Client: My target is a glutaredoxin family protein from Burkholderiaceae: MTKVASLTLYGRVWCHLCEDMRAALEPLLAEFGAQVTVIDVDTDPLLEARYNERVPVLVCDGVELCHYHFDEVRVRAALAAHATLAS

The starting antibody Fv is: VH: QVQLKQSGPGLVQPSQSLSITCTVSGFSLTRYSIHWVRQSPGKGLEWLGVIRQIGRTYYNTPFTSRLSINKDNSKSQVFFKMNSLQSNDTAIYYCARRDHNYDDDSDYWGQGTLVTVSA VL: DILLTQSPVILSVSPGERVSFSCRASQSIDNDLHWYQQRTNGSPRLLIKYASESMDGIPSRFSGSGSGTDFTLSINSVESEDIADYYCQQTDDVIYTFGAGTKLELK

Backbone model:
């Protein structure tokens, strides 16, 4: 089964930095054939407690890749490593 | 324009309770957390706690047994209550909007409430 | 709780000098450190967020650096209006903490 890398973006409504991170992520999603699920942390008390005022937080396979600002180098490395393992 | 206005008594007797109301305007309490900070002579700034957008609260460890923060979103009011005041609780108490996820980079502070606990 | 240790307690300098304020965290807090200025009789004012991001309207002579446990606020040419207390604050934990502050005064 070919596995598509799936990222989770924890964010909040009315979040400019969350929109910026989504926009920065889009080219890498296209390049690696990956997808992202956007979750509003305020819909779940456990997520609010864990991520609180730290949003946006980008996670892959339970590992936080970056928060607040997009880190292209780290995200690209994670996507590349994921594609290698899936093949 | 964003404003935080504080009200409450300035002189408190030992072992009494302190109540401060922070009334906000220019933004919704459903979008922003409100933090409470105090400043005492010689000790500087001390973070006391926060009430989050969804109403969840977190208190600094020394205050967990005697501090409660509540709000009424429809009235744009946040209520700070601290019990069992002692002389070392004499300080200026502030409410502040610090947390935001979108719009501007500014933090906003109430004017402060000087609380004196008589010896 | 995460302890922030600020040094020195007092900085005495002449106008035009470069100064640095130190803040050390008891554990790694990534870049979740912020710098506040408080002038006499004023409310605290956020200068730098996330270690190095200047707030709008902050003079360019202020800058912040560091990550992990060691952080620095710098003023490259002190002016008389910079006389104030300076505090670092961490927001990595749900319980926020401030350092004890550094007082900047002119000689």
């Amino acid at each position: 089964m070919t596995k598509v890398a799936s990222l989770t973006l924890y964010g909040r409504v009315w979040c400019h930095l969350c929109e910026d991170m989504r926009a920065a992520l889009e080219p890498l999603l296209a390049e690696f054939g990956a997808q992202v699920t956007v979750i509003d942390v305020d819909t779940d008390p456990l997520l609010e407690a864990r991520y609180n005022e730290r949003v946006p937080v980008l996670v892959c396979d339970g590992v936080e890749l970056c928060h607040y600002h997009f880190d292209e180098v780290r995200v690209r490395a994670a996507l590349a490593a994921h594609a290698t393992l899936a093949s | 324009q964003v404003q935080l206005k504080q009200s409450g008594p300035g002189l408190v007797q030992p072992s009494q309770s302190l109540s401060i109301t922070c009334t906000v305007s220019g933004f919704s309490l459903t979008r922003y957390s409100i933090h409470w900070v105090r400043q005492s002579p010689g000790k500087g700034l001390e973070w006391l706690g926060v009430i989050r957008q969804i109403g969840r609260t977190y208190y600094n460890t020394p205050f967990t047994s005697r501090l409660s923060i509540n709000k009424d979103n429809s009235k744009s009011q946040v209520f700070f209550k601290m019990n069992s005041l002692q002389s070392n609780d004499t300080a200026i108490y502030y409410c502040a909007r610090r947390d935001h996820n979108y719009d501007d980079d500014s933090d906003y502070w109430g004017q402060g409430t000087l609380v004196t606990v008589s010896a | 709780d995460i302890l922030l240790t600020q040094s020195p307690v007092i900085l005495s300098v002449s106008p035009g000098e470069r100064v640095s304020f130190s803040c050390r965290a008891s554990q790694s807090i990534d870049n979740d450190l912020h710098w506040y200025q408080q002038r006499t009789n004023g409310s605290p004012r956020l200068l730098i967020k996330y270690a190095s991001e200047s707030m709008d309207g902050i003079p360019s002579r202020f800058s912040g650096s560091g990550s992990g446990t060691d952080f620095t606020l710098s003023i490259n040419s002190v002016e008389s209006e910079d006389i104030a207390d300076y505090y670092c604050q961490q927001t990595d934990d749900v319980i926020y903490t401030f350092g004890a502050g550094t007082k900047l005064e002119l000689k």

How does it sit?

Consultant: The structures and binding outcomes here are all computed predictions, not assay measurements. Numbering is sequential along each chain; residues marked heavy or light are the antibody's, and the rest are the target's.

Heavy Arg52, Arg56 and Tyr58 in CDR-H2 surround the target's Glu48, and heavy Arg52 also pairs with Glu53. Heavy Arg31 lies against Trp14, and heavy Asn101 against Cys15. The light chain reaches the target's Asn52, Arg54 and His67 through His69.

Client: What does heavy Tyr102→Ser do?

Consultant: Predicted affinity is about the same, so the start remains the working design. Either side chain at this CDR-H3 position only grazes His16.

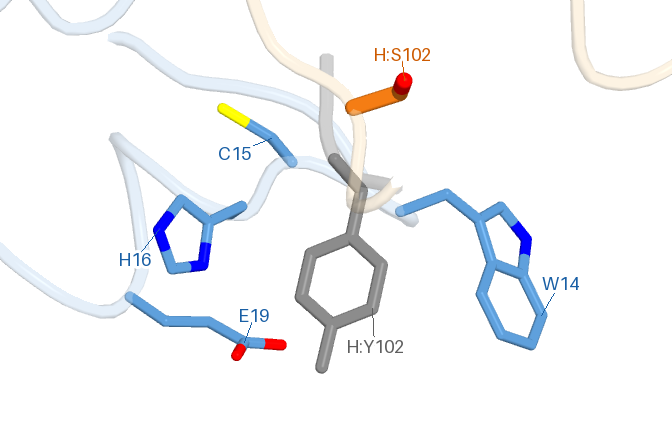
Heavy Tyr102→Ser near Trp14 and His16, with the old side chain gray, the new orange and target residues blue. Dashes in these pictures mark polar contacts in a single prediction; the text goes by what most predictions agree on, which may be fewer bonds.

Client: And heavy Ile54→Asn and Asp99→Gly with light Glu53→Asp and Met55→Leu?

Consultant: Predicted binding hardly changes, and none is kept. Heavy Asn54 gives up packing against Asp42 and Glu48, while light Asp53 preserves a hydrogen bond to His69. The other two positions make little or no contact. New bonds elsewhere may compensate.

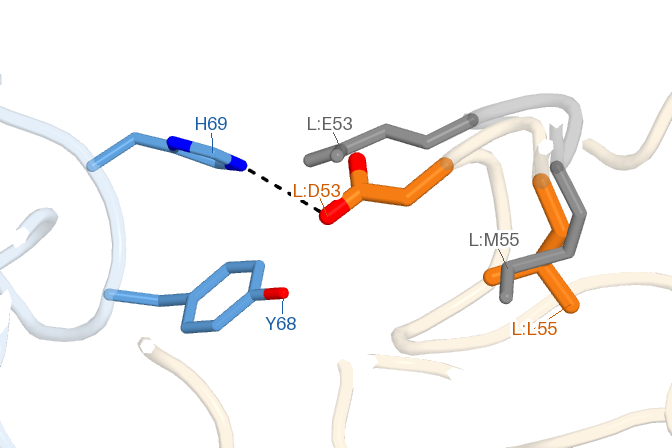
Light Glu53→Asp and Met55→Leu, with the target's Tyr68 and His69.

Client: What about heavy Arg31→Lys, Arg52→Gly and Arg56→Lys?

Consultant: This variant is predicted to weaken binding and is dropped. Its pose is too uncertain to read. Glycine cannot replace heavy Arg52's salt bridges to Glu48 and Glu53, a plausible cause, though not an isolated one.

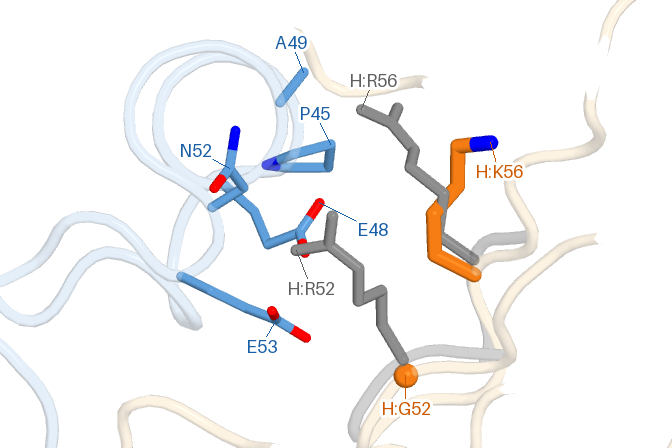
Heavy Arg56→Lys and Arg52→Gly, overlaid on the earlier pose near the target's Glu48 and Glu53.

Client: Heavy Ile54→Arg alone?

Consultant: Predicted affinity is higher, making this the working design. Isoleucine rests against Asp42 and Glu48; arginine stays against Asp42 and hydrogen-bonds to its backbone. A long, positive side chain probably suits this acidic patch.

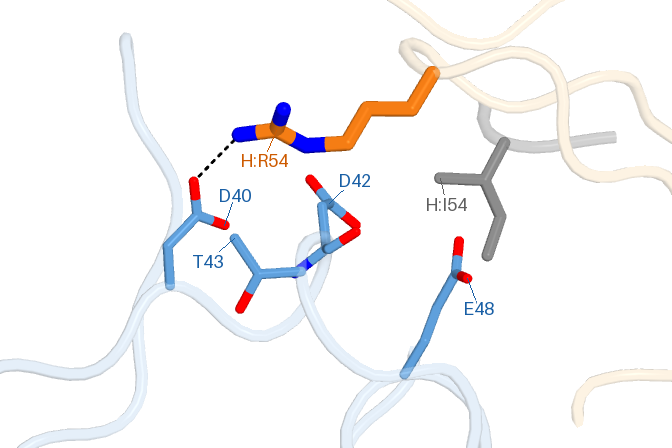
Heavy Ile54→Arg beside Asp40, Asp42 and Glu48.

Client: How about heavy Arg52→Lys, Gln53→Arg and Tyr102→Ser, plus light Asp92→Phe?

Consultant: Together they are predicted to strengthen binding, and all carry forward. Where glutamine scarcely reaches the target, heavy Arg53 forms a salt bridge with Asp42 and bonds to Val13's backbone, despite the positive Arg12 nearby. Heavy Lys52 still contacts Glu48 and Asn52, heavy Ser102 sheds the packing tyrosine has by this stage, and light 92 stays peripheral. The new bridge may help, but no swap earns sole credit.

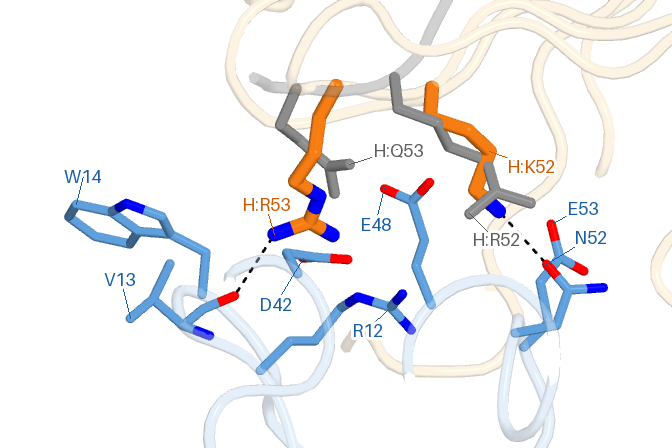
Heavy Arg52→Lys and Gln53→Arg among the target's Arg12, Val13, Asp42 and Glu48.

Client: Heavy Asn101→Leu and Asp103→Thr, with light Asn31→Leu?

Consultant: Predicted affinity is lower, so the working design stands. Heavy 101 loses hydrogen bonds to the backbones of His16 and Val55, and heavy 103 loses its bond to His16. Light 31 has little contact to lose. This stretch seems to prefer polar partners.

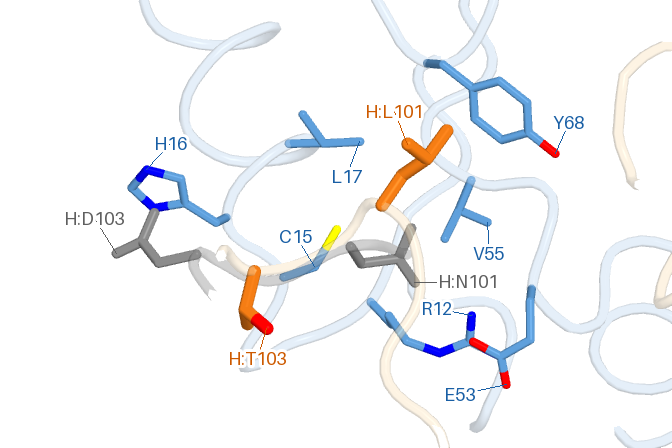
Heavy Asn101→Leu and Asp103→Thr near the target's Cys15, His16 and Val55.

Client: What happens with heavy Arg56→Gln, Tyr58→Leu and Ser102→Asn, and light Tyr96→Gly?

Consultant: Predicted affinity is far lower, and they are discarded. No reliable pose emerges. Heavy Arg56's charge and heavy Tyr58's hydroxyl both engage Glu48 beforehand, so removing them may be costly; the other two positions only skim the target.

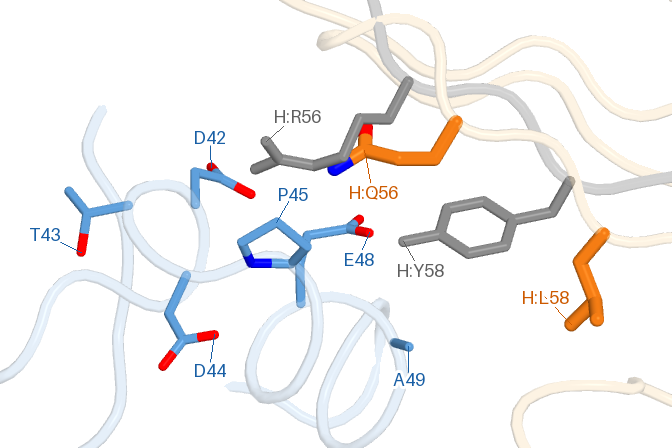
Heavy Arg56→Gln and Tyr58→Leu near the target's Pro45, Glu48 and Ala49.

Client: Light Asp93→Asn?

Consultant: Binding is predicted to stay about level, and the swap is not kept. Acid or amide, this CDR-L3 residue merely brushes Asn52.

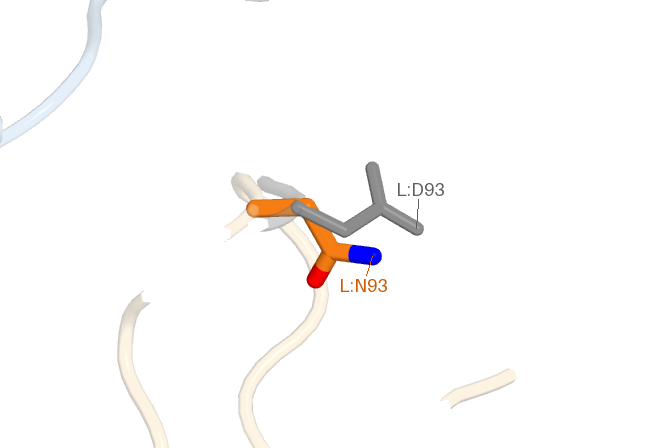
Light Asp93→Asn, with no target residue close enough to draw.

Client: And heavy Arg31→Leu with light Tyr50→Arg and Glu53→Thr?

Consultant: This variant has higher predicted affinity and becomes the working design. Heavy 31 still meets Trp14, and light 50 still meets Tyr68. Light 53, in CDR-L2, releases His69, which now hydrogen-bonds to heavy Asp103, while heavy Tyr32 gains packing and a hydrogen bond with Trp14. The benefit may therefore be indirect.

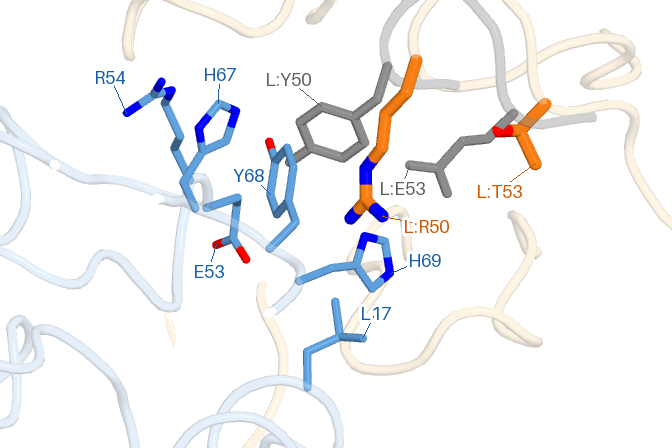
Light Tyr50→Arg and Glu53→Thr by the target's Tyr68 and His69.

Client: What does light Thr53→Glu do by itself?

Consultant: The reversal is predicted to weaken binding, so threonine stays. Glutamate regains its bond to His69, but heavy Asp103 loses that histidine and sits near the like-charged Asp20. The antibody's two acids apparently compete, so adding one hydrogen bond can cost a more useful one.

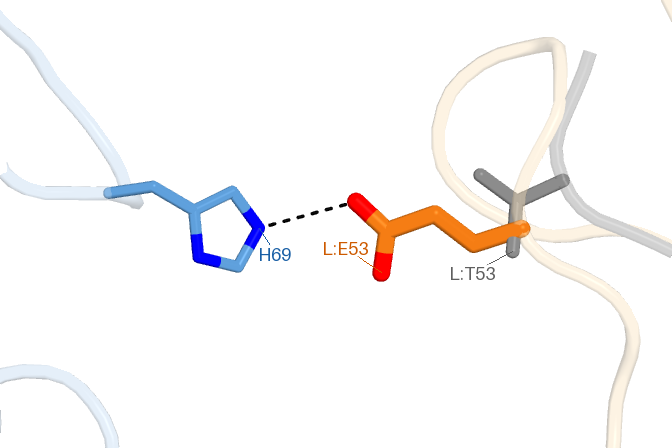
Light Thr53→Glu beside His69.

Client: Heavy Leu31→Arg and Asn101→His, with light Arg50→Pro?

Consultant: Predicted affinity is lower, and none carries forward. Heavy His101 keeps the backbone bonds to His16 and Leu17 and adds packing, while heavy 31 and light 50 keep their partners. However, heavy Tyr32 loses Trp14 and heavy Asp103 loses its His69 bond, which may outweigh the additions.

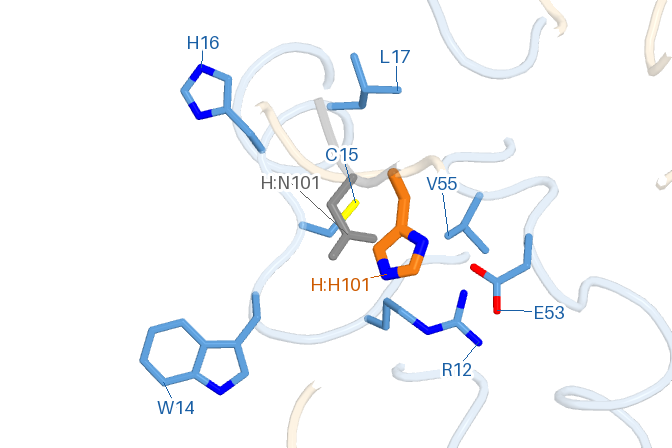
Heavy Asn101→His among Arg12, Cys15, Glu53 and Val55.

Client: What about heavy Arg54→Asn and Asp103→Pro, with light Val94→Thr?

Consultant: They are predicted to weaken binding greatly and are set aside. Heavy 54 trades its Asp40 salt bridge and Asp42 packing for a hydrogen bond to Glu48. Heavy Pro103 leaves His69 for Trp14, and light 94 loosens from Asn52. Any of these could contribute.

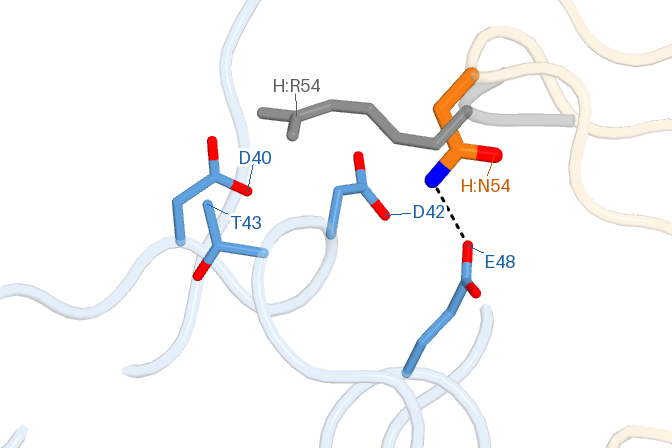
Heavy Arg54→Asn near Asp40, Asp42 and Glu48.

Client: Heavy Arg53→Ile, Arg54→Lys and Asp103→Ser, plus light Asp30→Ser?

Consultant: Predicted affinity is much lower, leaving the working design in place. Salt bridges vanish between heavy 53 and Asp42, heavy 54 and Asp40, and light 30 and the target's Arg54. Heavy 103 also loses His69. Lost charge pairing is a likely cause; even lysine, though positive, misses the Asp40 bridge here.

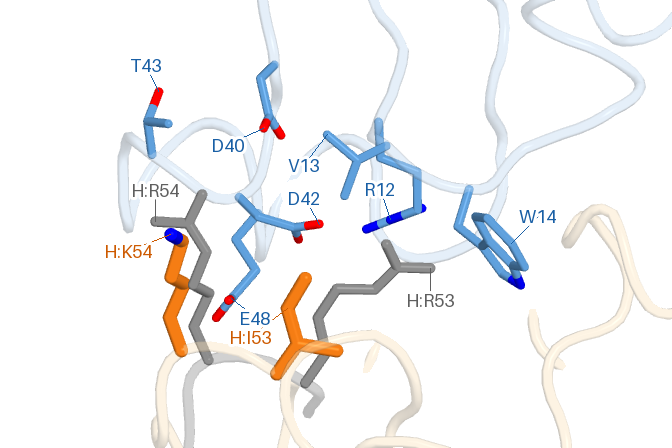
Heavy Arg53→Ile and Arg54→Lys by the target's Arg12, Asp40 and Asp42.

Client: And heavy Leu31→Arg on its own?

Consultant: Predicted affinity is essentially unchanged, and leucine stays. Both side chains lie against Trp14, and heavy Tyr32's contacts there disappear without evident cost. That points to the light swaps for the earlier gain, and to heavy His101 or light Pro50 for the loss when they accompany this swap.

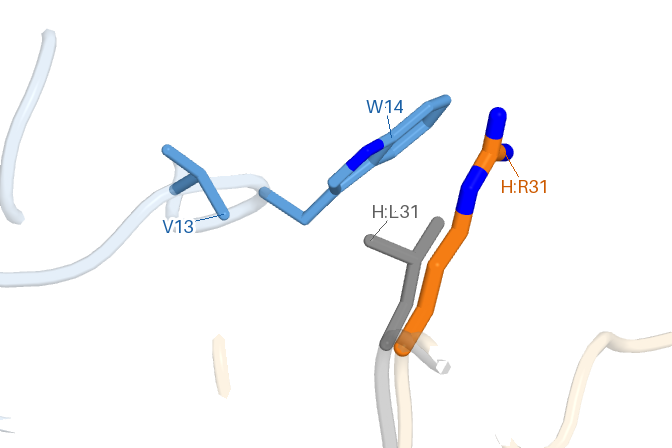
Heavy Leu31→Arg beside Val13 and Trp14.

Client: How about heavy Arg53→Gln, Arg54→Ile and Asn101→Asp?

Consultant: This variant is predicted to weaken binding sharply and is not adopted. Without a dependable pose, I can only infer why: it removes the arginines facing Asp40 and Asp42 and adds an acid near an already acidic surface.

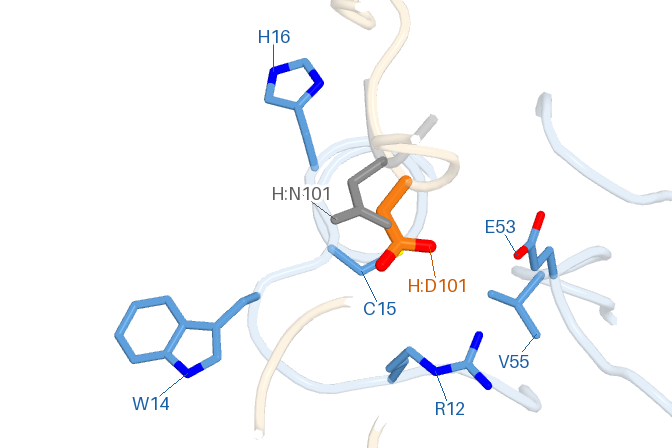
Heavy Asn101→Asp near Cys15, His16 and Glu53.

Client: Which design comes out best?

Consultant: The one carrying heavy Arg31→Leu, Arg52→Lys, Gln53→Arg, Ile54→Arg and Tyr102→Ser, with light Tyr50→Arg, Glu53→Thr and Asp92→Phe: VH: QVQLKQSGPGLVQPSQSLSITCTVSGFSLTLYSIHWVRQSPGKGLEWLGVIKRRGRTYYNTPFTSRLSINKDNSKSQVFFKMNSLQSNDTAIYYCARRDHNSDDDSDYWGQGTLVTVSA VL: DILLTQSPVILSVSPGERVSFSCRASQSIDNDLHWYQQRTNGSPRLLIKRASTSMDGIPSRFSGSGSGTDFTLSINSVESEDIADYYCQQTFDVIYTFGAGTKLELK

Its predicted affinity is far higher than the start's, with moderate confidence in the modelled interface.

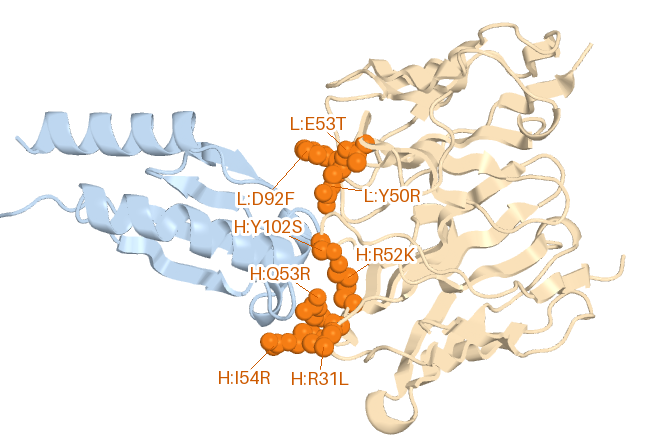
The final complex, target pale blue and antibody pale orange, with side chains changed from the start as orange spheres.

Client: So what does this target want?

Consultant: The predictions favor a positive CDR-H2 against the target's acids: heavy Arg53 at Asp42, heavy Arg54 at Asp40, heavy Lys52 at Glu53, and heavy Arg56 with heavy Tyr58's hydroxyl at Glu48. Of these, only heavy Arg54 has support from a lone swap.

They also favor polar heavy Asn101 along the backbone from Trp14 to Leu17, acidic heavy Asp103 at His69, and light Asp30 and Asp32 opposite the target's Arg54. Heavy 31 can cover Trp14 with either leucine or arginine.

Avoid stripping charge from CDR-H2 or placing glutamate at light 53, where it appears to compete for His69. Be wary of replacing heavy Asn101 or Asp103, although that evidence comes from combined swaps.